# Reading a Helical Binder Against a bL12 C-Terminal Domain

How does a small helical protein hold on to a surface that is greasy in one place and charged in the next? The target is the large ribosomal subunit protein bL12 C-terminal domain-containing protein from Dictyobacter. Its site offers exposed aromatic rings (Phe21, Trp30, Tyr73, Tyr95, Trp112), small residues such as Ala69 and Ala109, and acids such as Glu26, Glu65 and Asp77. A loop from Asn71 to Met74 also exposes backbone polar groups. A binder must cover the greasy parts without leaving polar or charged groups poorly matched.

No laboratory measurements were made here: structures and outcomes alike are computed.

Target sequence: MHIFGGFKNRSQQWEPEKPSFTSLQEEIVWDLTYKGKIFAIKTYRVRTGVGLREAKQAVESIERELKAAANPYMDTDKLQSMVQAGQKLQAIKYYREMTGVGLKEAKEAVDWLGASLCNR

Starting binder sequence: SKKKKIKKEIKILKEEVKDLKKELKKLKKKFKKLDNQVKNIKKNQDPNSPEVKKKIRSLQQQMLDTFIEMFFVTQEIANLKVEIFMLKLQL

The binder is a 91-residue helical minibinder that meets the target through helix 1 and helix 2. In the starting model, binder Phe31 and Met70 pack on target Trp112, while binder Phe67 and Phe71 reach target Tyr95. Each round below changes the parent, meaning the best design so far.

## F71V and N79K

The starting design is the first parent. In helix 2, Phe71 becomes valine and Asn79 becomes lysine. Does the pair help?

Predicted affinity is much higher, and this design becomes the new parent. Phe71 packs on target Thr76, Tyr95, Met98 and Thr99; Val71 keeps only a contact with Met74. Asn79 has no steady contact, whereas Lys79 hydrogen-bonds to the backbone of target Ala69 and Asn71 and packs on Tyr73. The whole pose shifts, and binder Gln75 gains hydrogen bonds to the backbone of Pro72 and Met74. The gain may come from these new polar contacts, but the two changes are not separated.

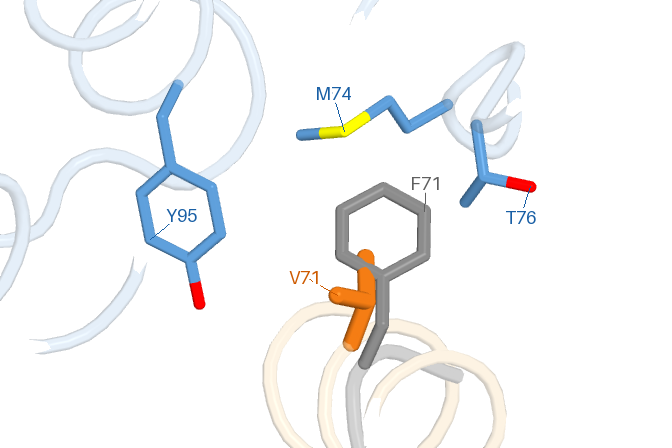
F71V, with the old side chain gray, the new one orange and target residues Met74, Thr76 and Tyr95 blue; the old binder is laid onto the new pose. Each close-up shows one of several predicted models, with close polar atoms joined by dashes; some don't hold up in repeat predictions, and the text doesn't count them.

## T74F, F85R and L89I

Three helix 2 positions change: Thr74 to phenylalanine, Phe85 to arginine and Leu89 to isoleucine. Is the new design more likely to bind?

It is far less likely to bind, by the model, so the parent stays. Phe74 adds contacts with target Val101 and Glu105, and Arg85 forms a salt bridge with target Glu65. Against that, Ile89 loses the steady contacts Leu89 has with Phe21 and Trp30, and binder Glu76 lets go of target Tyr73. The contacts do not show which change is to blame.

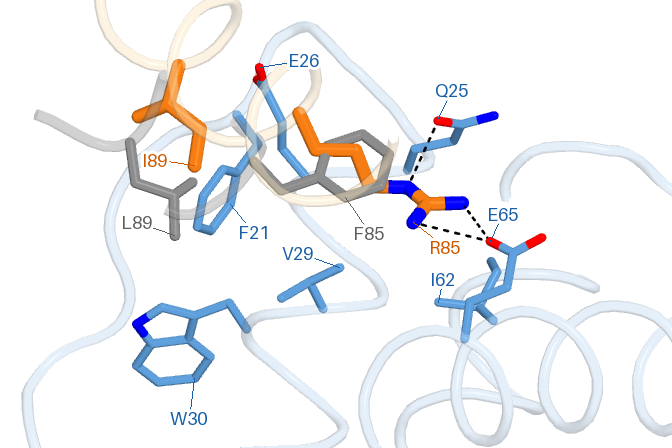
F85R and L89I, shown with target residues Phe21, Gln25, Glu26, Val29, Trp30, Ile62 and Glu65.

## F67R, V82R and F85Q

Now three greasy helix 2 residues turn polar or charged: Phe67 and Val82 become arginine, and Phe85 becomes glutamine. What does the calculation make of it?

The set is strongly disfavored, and the parent is kept. In the parent, Phe67 packs on target Leu79, Ala109 and Leu113, Val82 on Leu66 and Ala69, and Phe85 on Gln25, Glu26 and Val29. The variant has no reliable predicted arrangement, so its own contacts cannot be read. Putting charge where the parent has greasy packing is a likely reason, though the three changes share the blame.

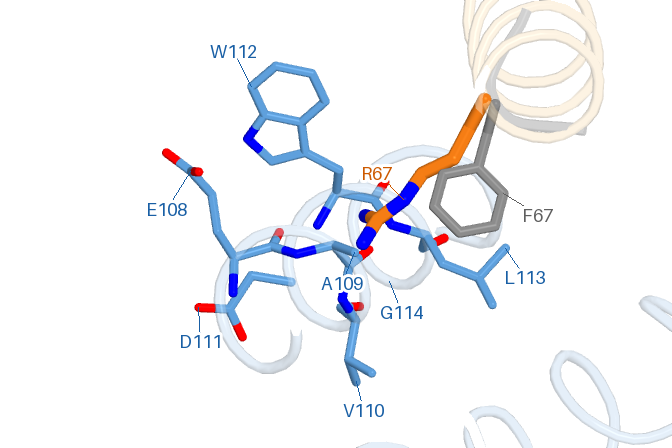
F67R, laid onto the earlier design's pose, with target residues Glu108, Ala109, Val110, Asp111, Trp112, Leu113 and Gly114.

## E76L and K88A

Both changes shorten the list of polar groups on helix 2: Glu76 becomes leucine and Lys88 becomes alanine. Does binding suffer?

Predicted affinity is about the same, and the parent stays. Glu76 hydrogen-bonds to target Tyr73 and packs on it, while Leu76 only grazes that ring. Lys88 has a salt bridge with target Glu26 that Ala88 cannot make. Neither loss seems costly in this pairing, and binder Gln75 picks up a contact with Met74 that may compensate a little.

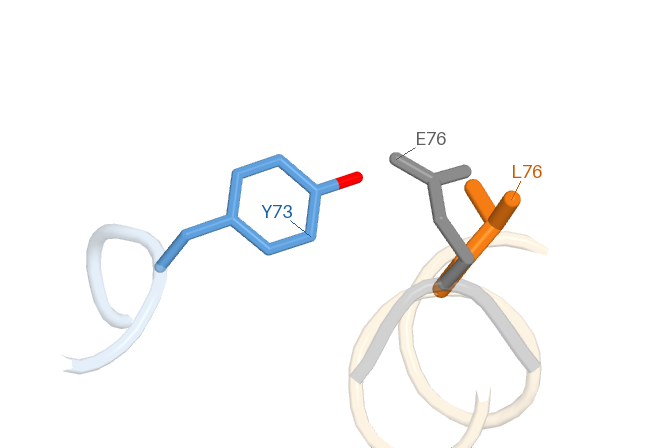
E76L beside target residue Tyr73.

## V71P and K79N

Val71 becomes proline, and Lys79 goes back to the asparagine of the starting design. Can the parent spare both?

This pair is predicted to diminish binding severely, and the parent is unchanged. What is at stake is Val71's contact with target Met74 and Lys79's hydrogen bonds to the backbone of Ala69 and Asn71. The model commits to no dependable pose for the variant. Asparagine is shorter than lysine and uncharged, so it may fail to replace those contacts, but the proline could matter too.

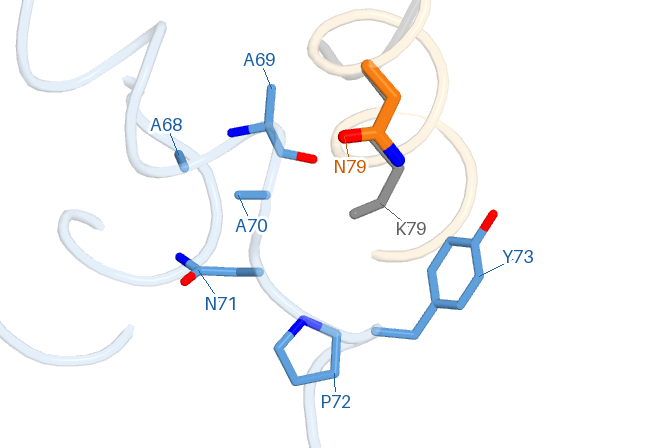
K79N, laid onto the earlier design's pose, with target residues Ala68, Ala69, Ala70, Asn71, Pro72 and Tyr73.

## V71Y and K79W

The same two positions now take large aromatic side chains, tyrosine at 71 and tryptophan at 79. Does added bulk pay?

Predicted affinity decreases sharply, leaving the parent in place. Again the calculation gives no trustworthy placement, so there are no new contacts to weigh. Tryptophan lacks lysine's charge, and both new side chains are far bulkier than valine or lysine. Poor fit is a reasonable inference, but it cannot be assigned to one position.

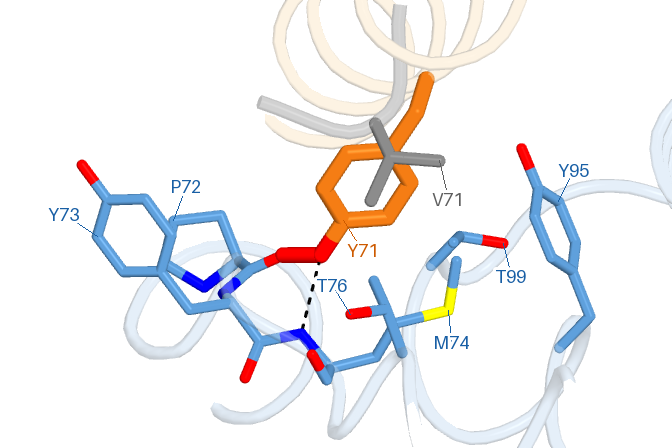
V71Y, with target residues Pro72, Tyr73, Met74, Thr76, Tyr95 and Thr99.

## K32M and I68V

Lys32 in helix 1 becomes methionine, and Ile68 in helix 2 becomes the slightly smaller valine. Do these modest swaps register?

Hardly: the design scarcely differs from the parent in predicted affinity, and the parent is retained. Met32 packs on target Trp112 just as Lys32 does, and Val68 stays against Thr76 as Ile68 does. Similar contacts fit a similar outcome.

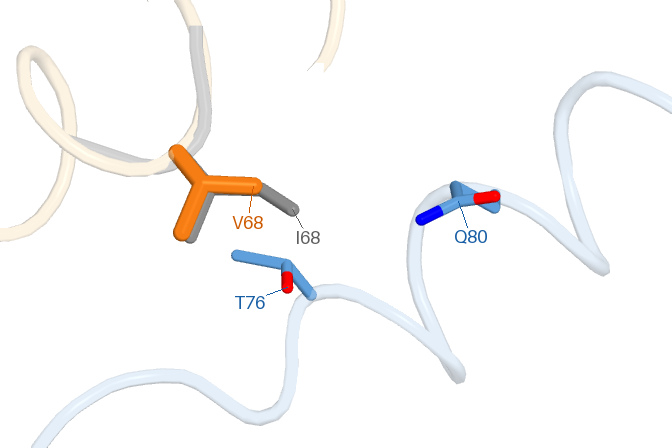
I68V, with target residues Thr76 and Gln80.

## Q75L and V82D

In helix 2, polar Gln75 becomes greasy leucine and greasy Val82 becomes acidic aspartate. How does this exchange of character fare?

Badly: the calculation strongly disfavors it, and the parent holds. Gln75 hydrogen-bonds to the backbone of target Pro72, Met74 and Met98; Leu75 keeps only packing on Thr99. Val82 packs on Leu66 and Ala69, whereas Asp82 sits near target Glu65, a residue of like charge. Lost hydrogen bonds and charge repulsion are both plausible causes, and the pose shifts as well.

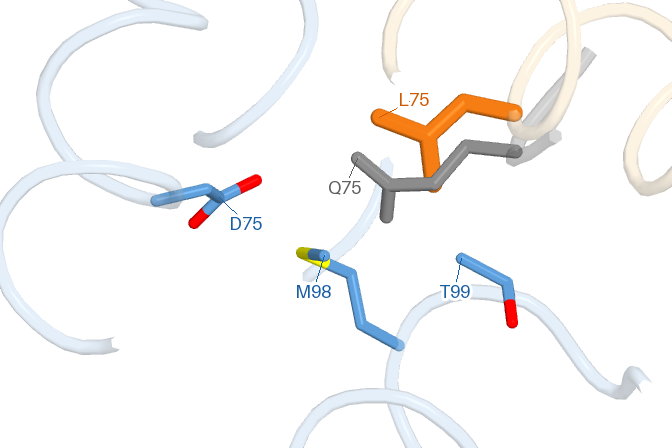
Q75L, with the old binder laid onto the new pose and target residues Asp75, Met98 and Thr99.

## K32M and I68S

K32M returns, this time with Ile68 changed to small, polar serine. Does position 68 need a greasy side chain?

Apparently not in this setting: predicted affinity stays level, and the parent remains. Ser68 replaces Ile68's packing on target Thr76 with a hydrogen bond to the same residue. Met32 still packs on Trp112. Binder Leu64 loses its contact with Gln80, with no visible penalty.

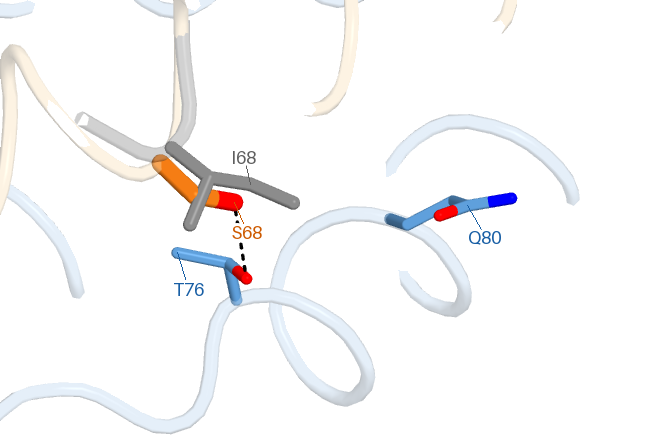
I68S, with target residues Thr76 and Gln80.

## D19E, I68K and V71P

Asp19 in helix 1 becomes glutamate, Ile68 becomes lysine and Val71 becomes proline. Where does this leave the design?

It is about as likely to bind as the parent, by the model, so the parent stays. Position 19 has no steady target contact before or after. Lys68 forms a salt bridge with target Asp77 and a hydrogen bond to Gln80, a sensible match of opposite charges. Pro71 packs on Met74 and Tyr95. Since proline is tolerated here with Lys79 present, suspicion for the earlier failure of V71P with K79N leans toward K79N.

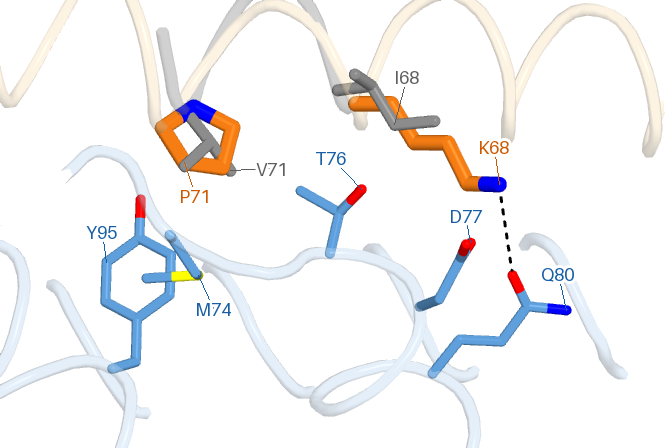
V71P and I68K, with target residues Met74, Thr76, Asp77, Gln80 and Tyr95.

## M63F and L64F

Neighboring Met63 and Leu64 in helix 2 both become phenylalanine. Do two rings grip better than two flexible chains?

The pair is far less favorable in the calculation, and the parent is kept. Phe63 swaps a contact with target Ala115 for one with Trp112, and Phe64 swaps Leu117 for Leu113. Meanwhile binder Lys32 loses Trp112. Contacts are exchanged rather than simply lost, so they do not explain the size of the drop; crowding by the larger rings is only a possibility.

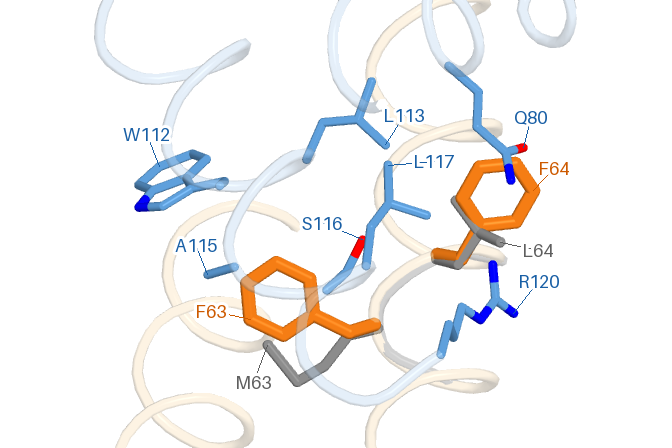
L64F and M63F, with target residues Gln80, Trp112, Leu113, Ala115, Ser116, Leu117 and Arg120.

## F31H, F67I and E76F

Phe31 in helix 1 becomes histidine; in helix 2, Phe67 becomes isoleucine and Glu76 becomes phenylalanine. Does the interface survive?

The model predicts much weaker binding, and the parent carries on. Phe31 packs on target Trp112, and Phe67 on Leu79, Ala109 and Leu113. No convincing complex emerges for the variant. Histidine is more polar than phenylalanine, and isoleucine lacks an aromatic ring, so weaker greasy packing is a fair guess, with the share of each change unknown.

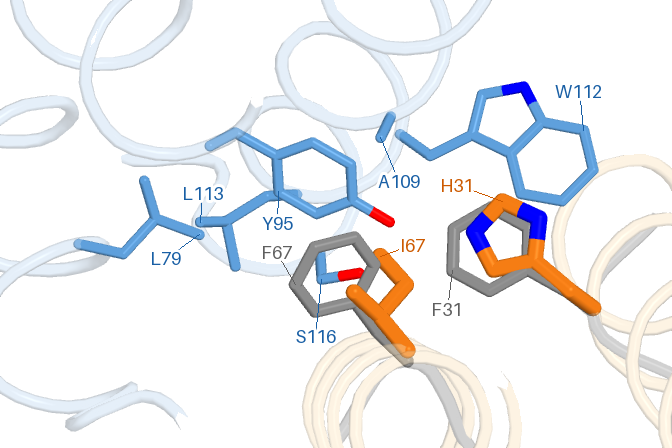
F67I and F31H, laid onto the earlier design's pose, with target residues Leu79, Tyr95, Ala109, Trp112, Leu113 and Ser116.

## L64S, E76I and V82L

In helix 2, Leu64 shrinks to serine, Glu76 becomes isoleucine and Val82 grows to leucine. What is the net effect?

Predicted affinity is lower, and the parent stands. Leu64 packs on target Gln80 and Leu117, while Ser64 just brushes Ser116. Ile76 still packs on Tyr73 but gives up the hydrogen bond, and Leu82 keeps Ala69 while losing Leu66. Less greasy contact from the small serine may contribute, alongside the other two changes.

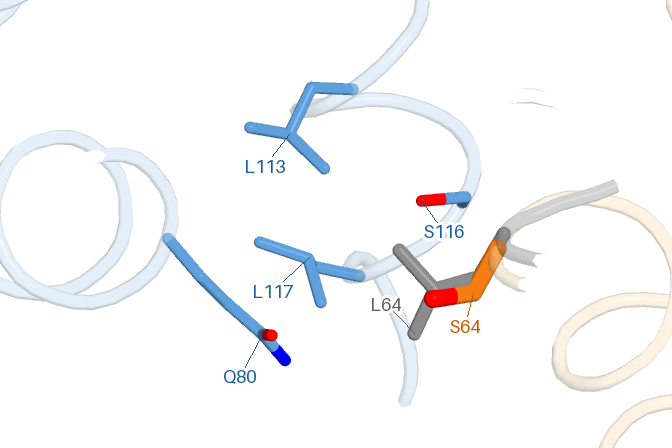
L64S, with target residues Gln80, Leu113, Ser116 and Leu117.

## E15K and F72K

Glu15 in helix 1 and Phe72 in helix 2 both become lysine. Is extra positive charge useful at these places?

The calculation disfavors the pair, so the parent is not replaced. Position 15 makes no steady target contact either way. Phe72 packs on target Tyr73, and Lys72 finds no steady partner. Binder Lys81 gains a salt bridge with Glu65, yet Gln75 and Lys79 each lose a backbone-directed hydrogen bond. Loss of the aromatic side chain is the likelier culprit, as an inference.

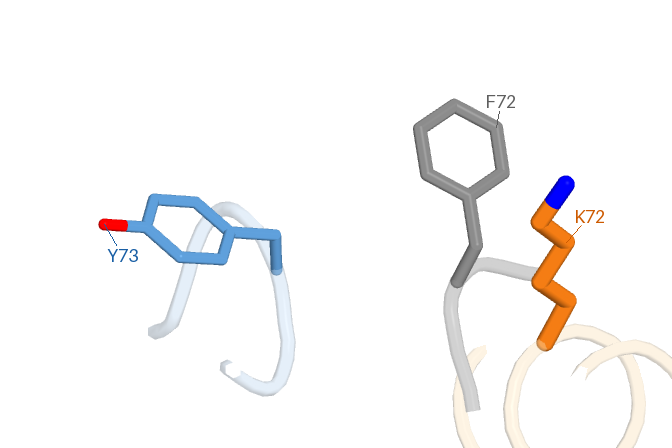
F72K beside target residue Tyr73.

## L64Q, Q75Y and L89V

Leu64 becomes glutamine, Gln75 becomes tyrosine and Leu89 becomes valine, all in helix 2. Can the site absorb the three together?

By the model, binding becomes far less likely, and the parent remains. The parent's Gln75 makes three hydrogen bonds to the target's backbone, and its Leu89 packs on Phe21 and Trp30. The variant's predicted placement is too uncertain to interpret. Bulky tyrosine may not replace glutamine's polar contacts, but the result cannot be pinned on it.

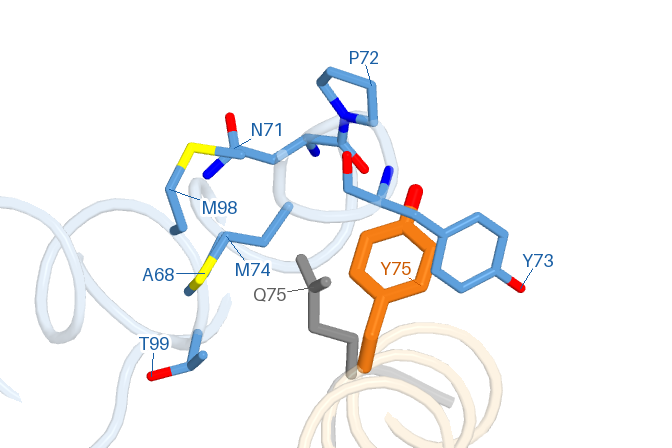
Q75Y, laid onto the earlier design's pose, with target residues Ala68, Asn71, Pro72, Tyr73, Met74, Met98 and Thr99.

## E76V, A78S and K79E

Glu76 becomes valine, Ala78 becomes serine and Lys79 becomes glutamate, reversing its charge. Does helix 2 still hold?

These changes are predicted to diminish binding greatly, and the parent keeps its place. Ser78 gains a hydrogen bond to the backbone of target Thr99. Val76, however, has no steady contact, and Glu79 keeps only packing on Ala69, without Lys79's hydrogen bonds. The reversed charge is a plausible reason for that loss, though E76V also takes away a contact.

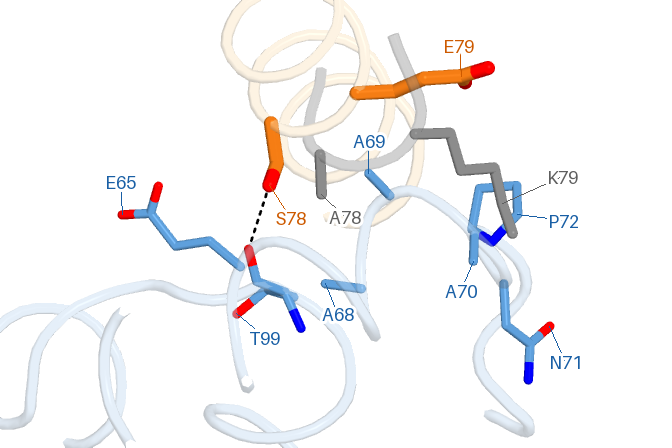
K79E and A78S, with target residues Glu65, Ala68, Ala69, Ala70, Asn71, Pro72 and Thr99.

## I68K, F85R and L89I

Three changes seen before in other company come together in helix 2: lysine at 68, arginine at 85 and isoleucine at 89. What happens without T74F beside them?

Predicted affinity increases, and this design becomes the new parent. Lys68 still packs on target Thr76. Arg85 packs on Val29 and forms a salt bridge with Glu65, an apt pairing of opposite charges. Ile89 keeps Phe21 and Trp30 and adds Glu26 and Val29, while binder Met86 gains Thr33. The earlier failure of F85R and L89I with T74F now points toward T74F, though I68K also differs between the two designs.

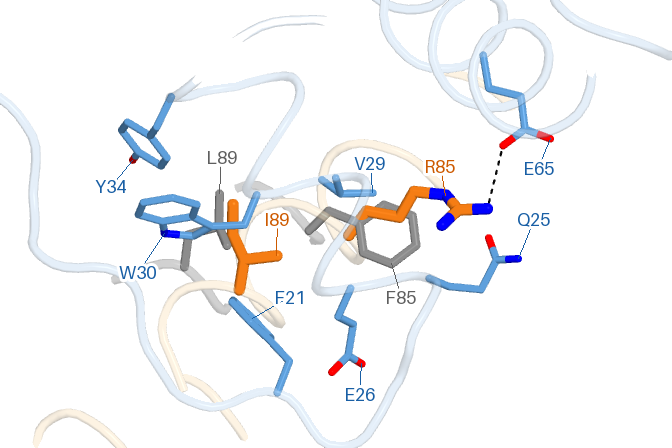
L89I and F85R, with target residues Phe21, Gln25, Glu26, Val29, Trp30, Tyr34 and Glu65.

## The best design

The overall best is this last parent, which carries I68K, F71V, N79K, F85R and L89I relative to the start. Its predicted affinity is far higher than that of the starting design, and its modelled interface is confident.

Final binder sequence: SKKKKIKKEIKILKEEVKDLKKELKKLKKKFKKLDNQVKNIKKNQDPNSPEVKKKIRSLQQQMLDTFKEMVFVTQEIAKLKVEIRMLKIQL

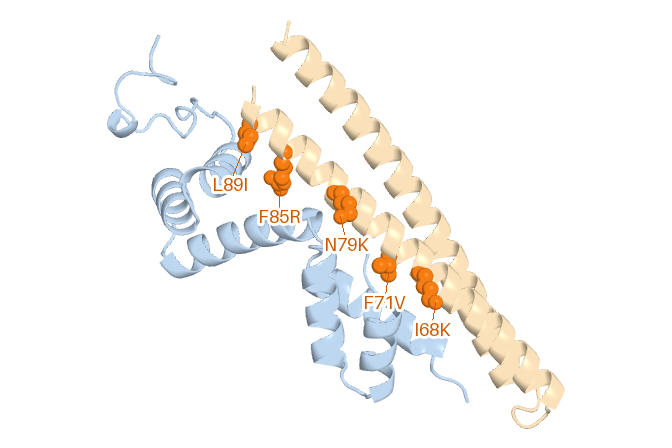
The whole final complex, with the target pale blue, the binder pale orange and the side chains that differ from the start as orange spheres.

## What this target wants from a binder

The predictions favor a greasy core with polar contacts around it. Binder Phe31 and Met70 pack on target Trp112, and Phe67 fills the area by Leu79, Ala109 and Leu113. Each change tried at Phe31 or Phe67 comes in a failing group, so keeping them aromatic is the cautious reading. Phe72 against Tyr73 and Val82 against Leu66 and Ala69 also look best left greasy; charge at either appears only in disfavored designs.

Near the Asn71 to Met74 loop, the predictions favor side chains that can hydrogen-bond to the target's backbone: lysine at 79 and glutamine at 75. Asparagine, tryptophan and glutamate at 79 all accompany large losses from the parent, as do leucine and tyrosine at 75, though never alone. Position 71 accepts valine, and proline when Lys79 is kept.

Toward the other end of the site, arginine at 85 suits target Glu65, and isoleucine at 89 suits Phe21 and Trp30, provided the rest of the design agrees. Position 68 is forgiving: valine, serine and lysine all appear without a predicted loss. Lys32 can become methionine at no visible cost, and Glu76 tolerates leucine in one pairing, though its other replacements appear in weaker designs.

What to avoid, by these predictions, is acid near Glu65, loss of Lys79, and added aromatic bulk at 63 and 64 together. Phenylalanine at 74 is suspect too. Most changes were tried in groups, so these are leads to test one at a time, not settled rules.